The binder covers a stretch of β-sheet on LptC, a bacterial periplasmic protein that helps export lipopolysaccharide. This surface includes a strand with exposed backbone, a patch of hydrophobic side chains and a rim of polar and acidic residues.

Target sequence: MLLSLIPLGGCGNPDAVSLASSDLQEIDADNVIFGMVSFITANGIREGHVQADTAYLFVDSAKAELHQMRILFFNEDGSQRATVTGTSGEWDQTTDRMTAWGDVLLIVHSDQRRIETQELNYDPEAERIWSDSATVQTMVDGSITRGSAFESDMEFRNVRIASIRGAISR

Starting minibinder, 72 residues: MKAVYIAPDGRVIVYYRGKREYFKISSVKELLNFLQDNGFIKRAFEAYNGVFLIVKEEALDEIMKKIKELHQ

Modelled complex:
């Protein structure tokens, strides 16, 4: 059940509507929504939600472009598993794949590690989260691991930060 | 994909096959209850300025009929 009986209307902001009107003239989107919240059921096991300050919806390409994206993944008991934030993102409505860009931060809540990169991909069908961009992991004790890529399963049991291959150790 | 946007003031946009149809409805609550009670919603994007709903493709004709019943 994706919708609760939430009444629409009580939370409207006239100033936000006025600003959206101006921004829409420069963006070829089918719709723009503000203070966006949507719920996800990841293939296989987990629920989460996606938030954005602004969502631009494209019906023909089945995509949402998100500004100030925030993804929350939950454990079965409702506690937070991981949080991803980025300056922007894209959510493919056909495949449910998501990409976050710009100062991407992943927090794994079980051990509070921080993973920072510039691009991060989520594929619910593959049950994978990864980046092919430079990645920095910071543990709670302050130790730092740097690499050219990052990948993990959605349980964060197998977090791997890869070194640049062949570029340094010839 | 097929979608319905519902504004708090009763403006509705229906999206399908590269087309958009515009309506003004008398009751947002009645339309939302209809969509939810019939299980026609695949995904909801909830926001300050309304809700954008991805709907089941096979339900579009029935949804349009309901919207037209509520149309002012």
């Amino acid at each position: 059940m994706l919708l609760s009986l939430i009444p629409l209307g009580g939370c409207g902001n006239p100033d936000a509507v006025s600003l959206a009107s101006s921004d829409l003239q420069e963006i070829d989107a089918d719709n723009v929504i503000f203070g966006m919240v949507s719920f996800i059921t990841a293939n296989g096991i987990r629920e989460g939600h996606v938030q954005a300050d602004t969502a631009y919806l494209f019906v023909d390409s089945a995509k949402a472009e998100l500004h100030q994206m925030r993804i929350l993944f939950f454990n079965e008991d409702g506690s937070q598993r991981a949080t991803v934030t980025g300056t922007s993102g894209e959510w493919d409505q056909t495949t449910d794949r998501m990409t976050a860009w710009g100062d991407v931060l992943l927090i794994v809540h079980s051990d509070q590690r921080r993973i920072e990169t510039q691009e991060l991909n989520y594929d619910p069908e593959a049950e994978r989260i990864w980046s092919d961009s430079a990645t920095v992991q910071t543990m709670v004790d302050g130790s730092i691991t740097r690499g050219s890529a990052f990948e993990s399963d959605m349980e964060f049991r197998n977090v791997r930060i890869a070194s640049i291959r062949g570029a340094i150790s010839r | 994909m097929k979608a319905v946007y519902i504004a708090p003031d009763g403006r509705v946009i229906v999206y399908y096959r590269g087309k958009r149809e515009y309506f003004k409805i008398s009751s947002v609550k009645e339309l939302l209850n209809f969509l939810q009670d019939n299980g026609f919603i695949k995904r909801a994007f909830e926001a300050y300025n309304g809700v954008f709903l991805i709907v089941k493709e096979e339900a579009l004709d029935e949804i349009m009929k309901k919207i037209k019943e509520l149309h002012q």

All structures and binding effects described here come from computation, and none is an experimental measurement. Each candidate makes one swap in the template, meaning the best design so far.

## Candidate 1: Phe45Trp

Q: Phe45, on the binder's fourth strand, rests against target Ile33, Met36, Ser38, Leu57, Trp91 and Gln93. What does a larger aromatic do here?

A: Predicted binding is much weaker, and the binder cannot be placed reliably. Tryptophan's double ring probably overfills the space.

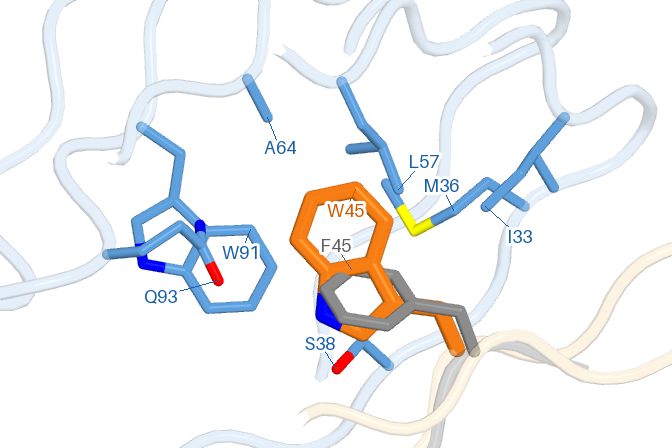
Phe45Trp, with the old side chain gray, the new one orange and target residues, including Ile33, Met36 and Trp91, blue. These views use one predicted model apiece and draw its polar contacts as dashes; a bond that most other predictions lack is treated as absent in the text.

## Candidate 2: Phe45Leu

Q: How does leucine fare in the same largely hydrophobic patch?

A: It comes out behind in the prediction. Leu45 reaches only target Ile33 and Met36, which suggests that it has suitable chemistry but lacks the ring's breadth.

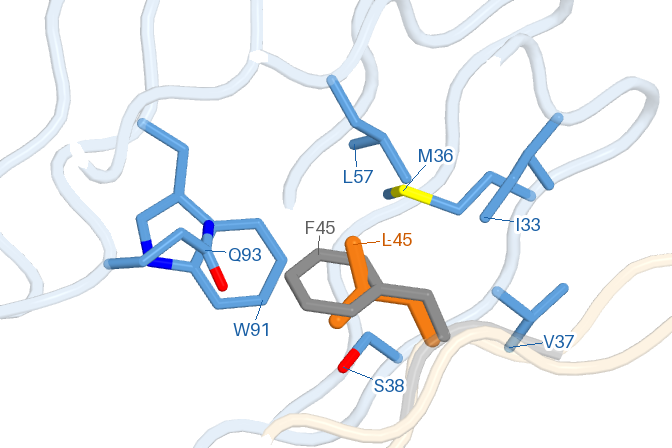
Phe45Leu among target Ile33, Met36, Leu57 and Trp91.

## Candidate 3: Leu53Met

Q: Leu53, on the binder's fifth strand, just grazes target Leu3. What follows a swap to methionine?

A: The swap is predicted to diminish binding. Met53 has no consistent target contact, and the binder shifts. Its Arg20 gains a salt bridge to target Asp60, but its Phe45 leaves target Ser38, and its Tyr48 loses both a backbone hydrogen bond to target Phe34 and contact with target Gly35. Leu53 may help position these other residues.

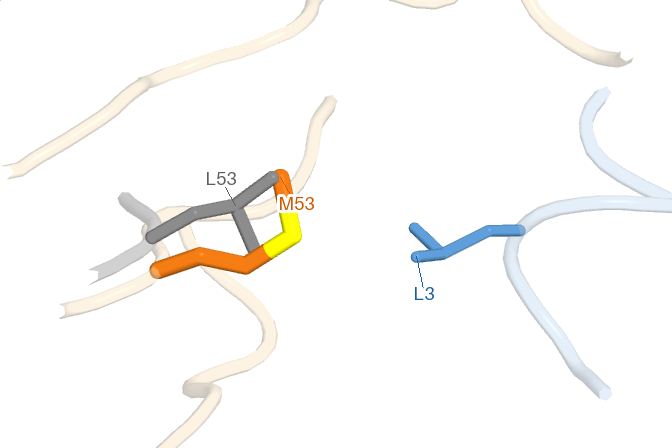
Leu53Met with target Leu3.

## Candidate 4: Phe45Ile

Q: Binder Phe45 spans the target patch from Ile33 to Trp91. What happens with isoleucine in its place?

A: Predicted binding is far weaker. Ile45 touches only target Met36 and Ser38, probably leaving much of the patch uncovered. The contacts do not settle why it fares worse than leucine.

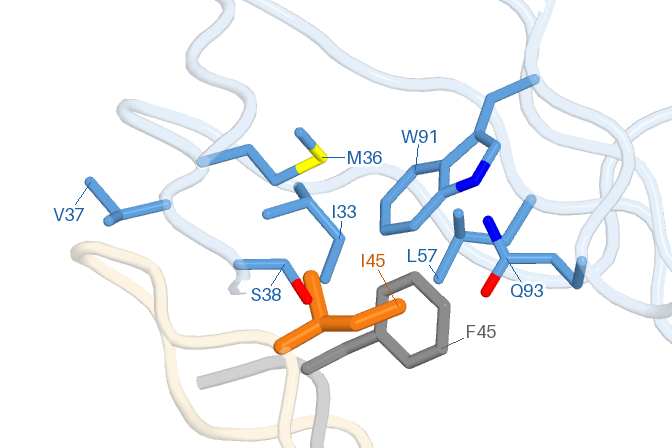
Phe45Ile among target Ile33, Met36, Ser38 and Trp91.

## Candidate 5: Ala44Met

Q: Ala44, on the binder's fourth strand, hydrogen-bonds through its backbone to target Ser38. What is the effect of a longer side chain?

A: Methionine is predicted to boost binding, and this candidate becomes the template. The backbone bond stays and no new contact appears, so the contacts leave the gain unexplained.

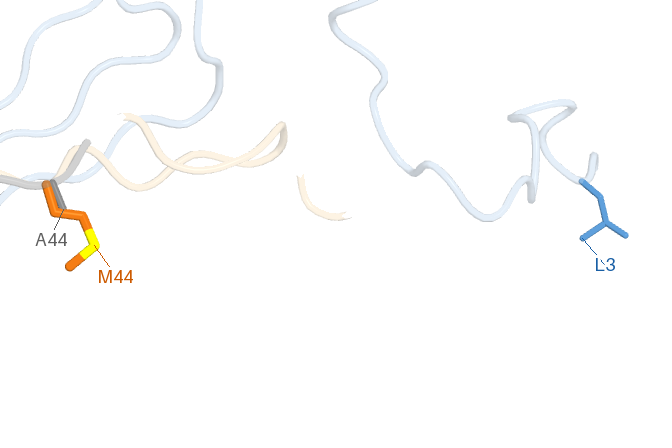
Ala44Met with target Leu3.

## Candidate 6: Phe52Ile

Q: Phe52, on the binder's fifth strand, lies against target Asn31 and Leu57. How does isoleucine compare?

A: It comes out far behind in the prediction, with no dependable binding arrangement. A shorter, branched side chain probably cannot fill the space that the flat ring occupies.

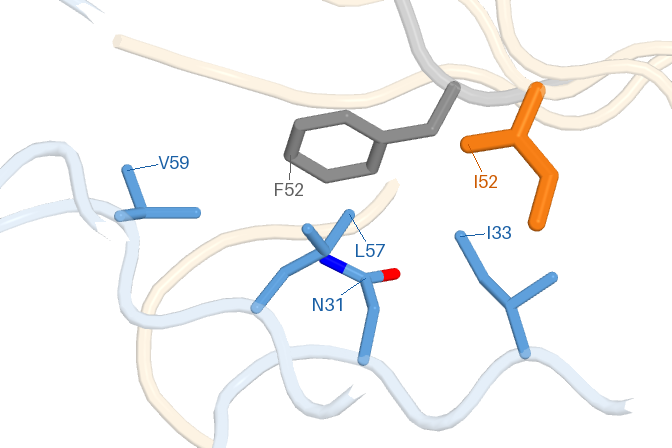
Phe52Ile with target Asn31, Ile33, Leu57 and Val59.

## Candidate 7: Phe52Trp

Q: And if that ring beside target Asn31 and Leu57 becomes tryptophan?

A: This is predicted to be very damaging. Trp52 keeps target Asn31 but trades Leu57 for Ile33, and the binder moves. Binder Met1 picks up target Leu57, while binder Tyr5 and Asn49 lose their packing against target Asn31 and Ile33, respectively. The salt bridge from binder Arg20 to target Asp30 also breaks. Size and shape appear to matter here, beyond simply having a ring.

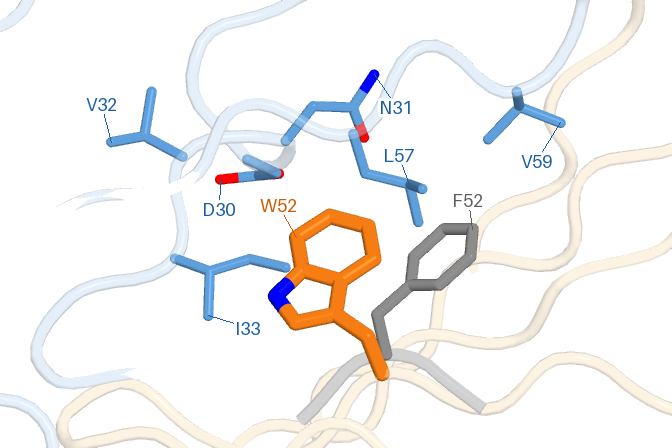
Phe52Trp with target Asp30, Asn31, Ile33 and Leu57.

## Candidate 8: Ala47Met

Q: Ala47, on the binder's fourth strand, sits against target Ile33. What does methionine do at this position?

A: Predicted binding is much weaker, and no trustworthy complex emerges. The two chains probably run too close together here to admit a long side chain.

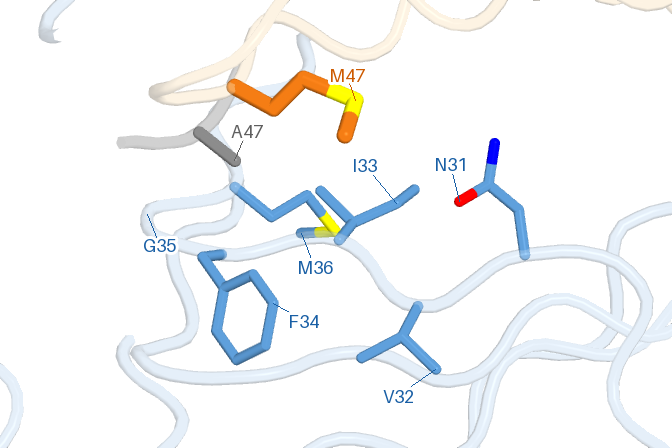
Ala47Met beside target residues Asn31 through Met36.

## Candidate 9: Arg20Tyr

Q: Arg20, on the binder's third strand, leans on target Asp30, forms a salt bridge with it and hydrogen-bonds to the target backbone at Ala29 and Asp30. How does tyrosine fare?

A: It is predicted to diminish binding sharply, leaving the binder's placement uncertain. A likely cause is that neutral tyrosine cannot replace arginine's positive charge and several hydrogen-bond donors.

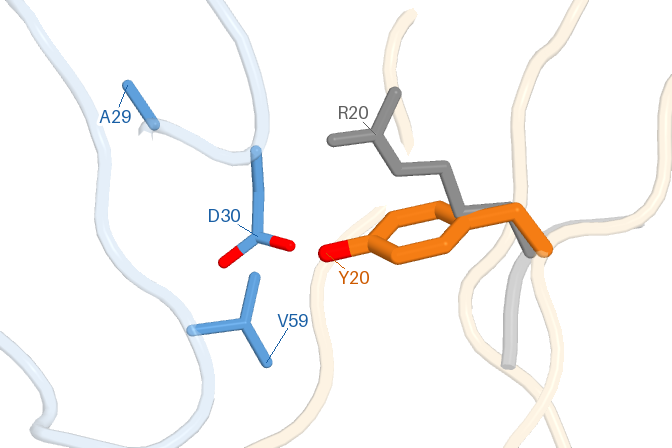
Arg20Tyr, with the variant superimposed on the template's pose, near target Ala29, Asp30 and Val59.

## Candidate 10: Tyr48Val

Q: Tyr48, in a binder loop, touches target Phe34 and Gly35 and shares a backbone-to-backbone hydrogen bond with Phe34. What happens with valine?

A: Predicted binding is stronger, so Val48 joins Met44 in the template. Valine keeps both the bond and the packing with target Phe34, though not the Gly35 contact, and binder Arg20 loses its bond to the backbone of target Asp30. The ring seems dispensable, but these contacts do not reveal why removing it helps.

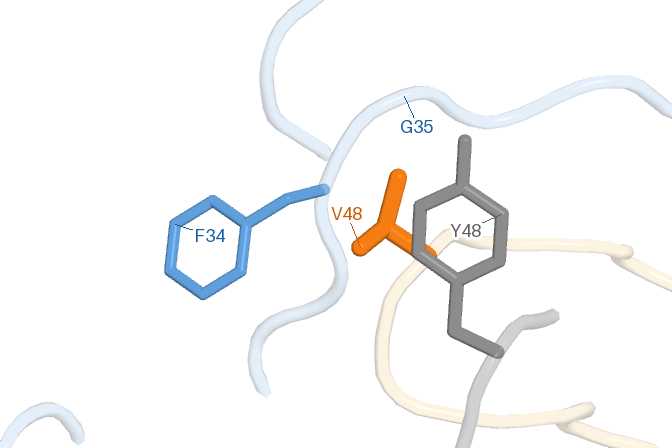
Tyr48Val beside target Phe34 and Gly35.

## Candidate 11: Met1Tyr

Q: Met1, at the binder's N-terminus, nestles against target Val59, Ala62 and Gln93. How does an aromatic residue compare?

A: Tyrosine comes out behind in the prediction. It only brushes target Val59 and Gln93, perhaps because a rigid ring follows this surface less closely than flexible methionine.

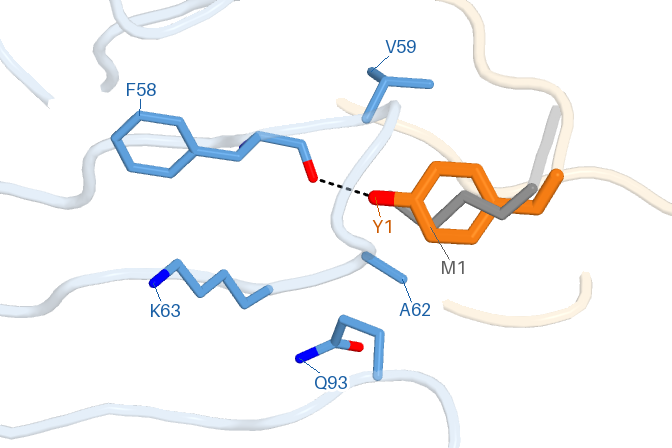
Met1Tyr near target Val59, Ala62 and Gln93.

## Candidate 12: Tyr5Glu

Q: Tyr5, on the binder's first strand, presses against target Asn31. What does an acidic side chain do there?

A: Predicted binding is far weaker. Glu5 hydrogen-bonds to target Asn31, binder Arg20 regains its bond to the target's Asp30 backbone, and binder Phe52 reaches target Ile33. However, the Arg20 salt bridge disappears, and binder Asn49 loses its contact with target Ile33 and its bond to the target's Phe34 backbone. Losing the ring while adding negative charge near target Asp30 may outweigh the new bonds.

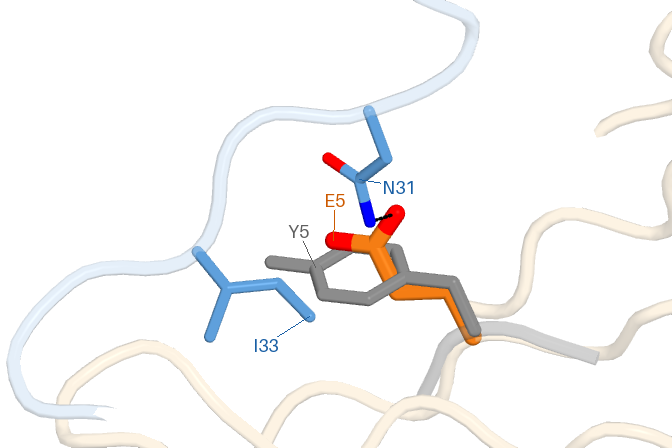
Tyr5Glu with target Asn31 and Ile33.

## Candidate 13: Arg17Trp

Q: Arg17, in a binder loop, makes only glancing contact with target Asp60. What if it becomes tryptophan?

A: The swap is predicted to be tolerated, with no clear gain, and the template stays. Trp17 finds no lasting partner on the target, so this position probably contributes little to the interface.

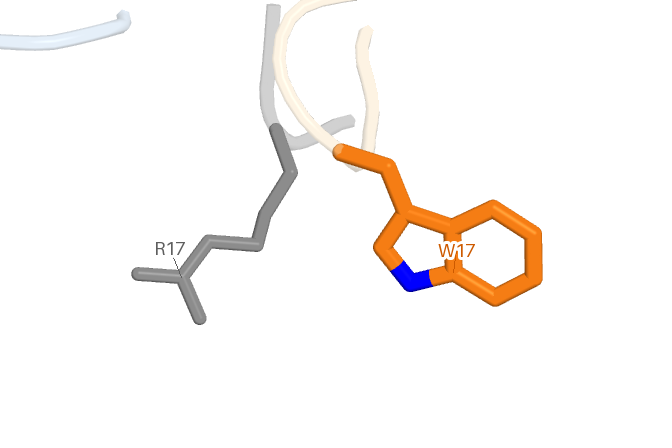
Arg17Trp, with the old binder superimposed on the new pose and no target residue near enough to draw.

## Candidate 14: Val48Lys

Q: Binder Val48 meets target Phe34 through packing and a backbone hydrogen bond. How does lysine do?

A: Predicted binding is about the same, and valine remains in the template. Lys48 keeps both interactions and also touches target Gly35. This fits a position that works mainly through its backbone, although valine's advantage over tyrosine shows that the side chain has some influence.

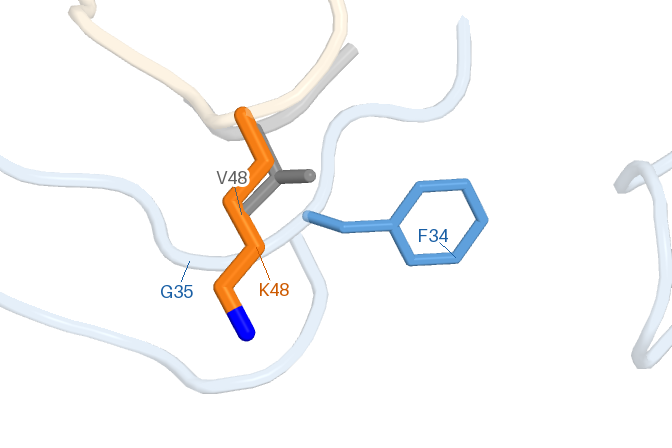
Val48Lys beside target Phe34 and Gly35.

## Candidate 15: Ala47Gly

Q: Binder Ala47 still rests on target Ile33. What comes of removing its methyl group?

A: The swap is predicted to be advantageous, and Gly47 enters the template. It only skims target Ile33 through Met36, but the surrounding contacts rearrange. Binder Tyr5 and Phe52 now reach target Ile33, while binder Phe45 exchanges that residue for target Ala64. Together with the methionine result, this suggests that less bulk here lets the neighbours settle more closely.

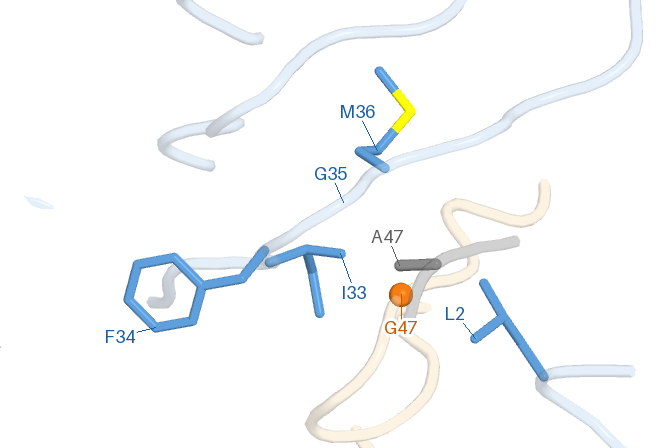
Ala47Gly alongside target Ile33, Phe34, Gly35 and Met36.

## Candidate 16: Ile13Tyr

Q: Ile13, on the binder's second strand, lightly touches target Asn31. What is the effect of tyrosine?

A: It comes out roughly level in the prediction and is not carried forward. Tyr13 makes no persistent target contact, and binder Arg20 loses its salt bridge to target Asp30. Position 13 seems peripheral, and arginine's value at position 20 may go beyond that one bridge.

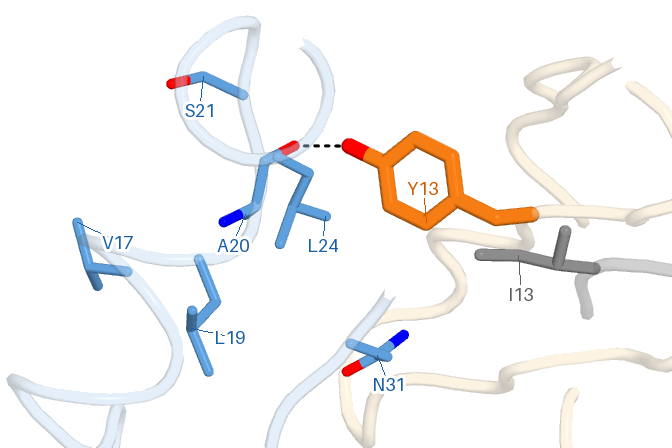
Ile13Tyr with target Val17, Leu19, Leu24 and Asn31.

## Candidate 17: Phe45Thr

Q: Binder Phe45 now contacts target Met36, Ser38, Leu57, Ala64, Trp91 and Gln93. How does small, polar threonine fare?

A: Predicted binding is weaker, so the template keeps phenylalanine. Thr45 touches target Met36 and Ser38 and hydrogen-bonds to the latter. Binder Ala3 reaches target Val59, while binder Arg43 trades its bond with the target's Gln93 side chain for bonds to the target backbone at Phe39 and Gln93. These gains seem to repay only part of the lost ring packing.

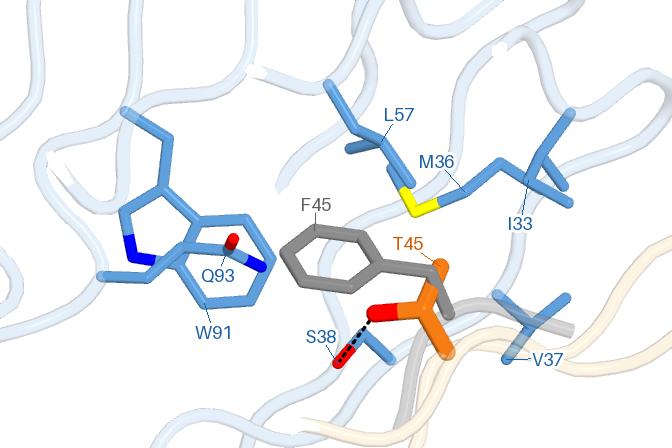
Phe45Thr among target Met36, Ser38, Leu57 and Trp91.

## What LptC wants from a binder

The best design is candidate 15, Ala44Met/Ala47Gly/Tyr48Val, whose predicted binding is far stronger than that of the starting design. Its interface is modelled with confidence, and in it binder Met44 also rests against target Leu3.

Final sequence: MKAVYIAPDGRVIVYYRGKREYFKISSVKELLNFLQDNGFIKRMFEGVNGVFLIVKEEALDEIMKKIKELHQ

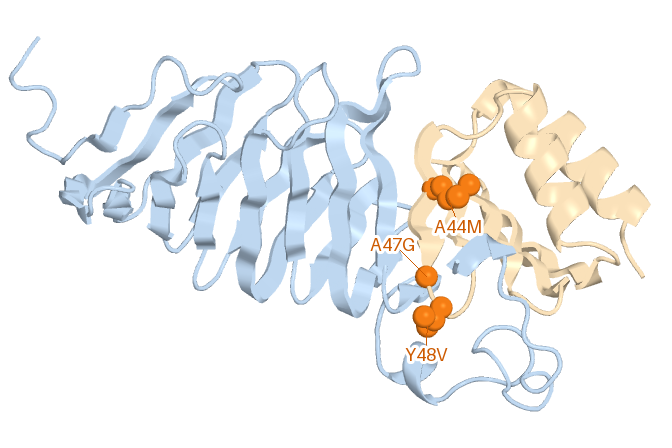
The whole final complex, with the target pale blue, the binder pale orange and side chains that differ from the start as orange spheres.

The predictions favor a binder that pairs with the target's exposed strand. Binder Met44, Glu46 and Val48 hydrogen-bond through their backbones to target Ser38, Val37 and Phe34, respectively, and binder Asn49 bonds to the target backbone at Val32 and Phe34. Along this stretch, the preferred residues are methionine at 44, glycine at 47 and valine or lysine at 48.

Over the hydrophobic patch, the predictions favor phenylalanine at binder positions 45 and 52 above every alternative tried. Around it, they favor flexible methionine at 1, tyrosine at 5 and arginine at 20, facing target Asp30. Binder Tyr15, Arg43 and Ile54 also contact the target, though no swap tests them, while positions 13 and 17 each accept a large aromatic with little predicted change.

The binder swaps to avoid, by these predictions, are larger or smaller replacements for either phenylalanine, bulk at 47, glutamate at 5, tyrosine at 1 or 20, and methionine at 53, which appears to disturb the interface from its margin.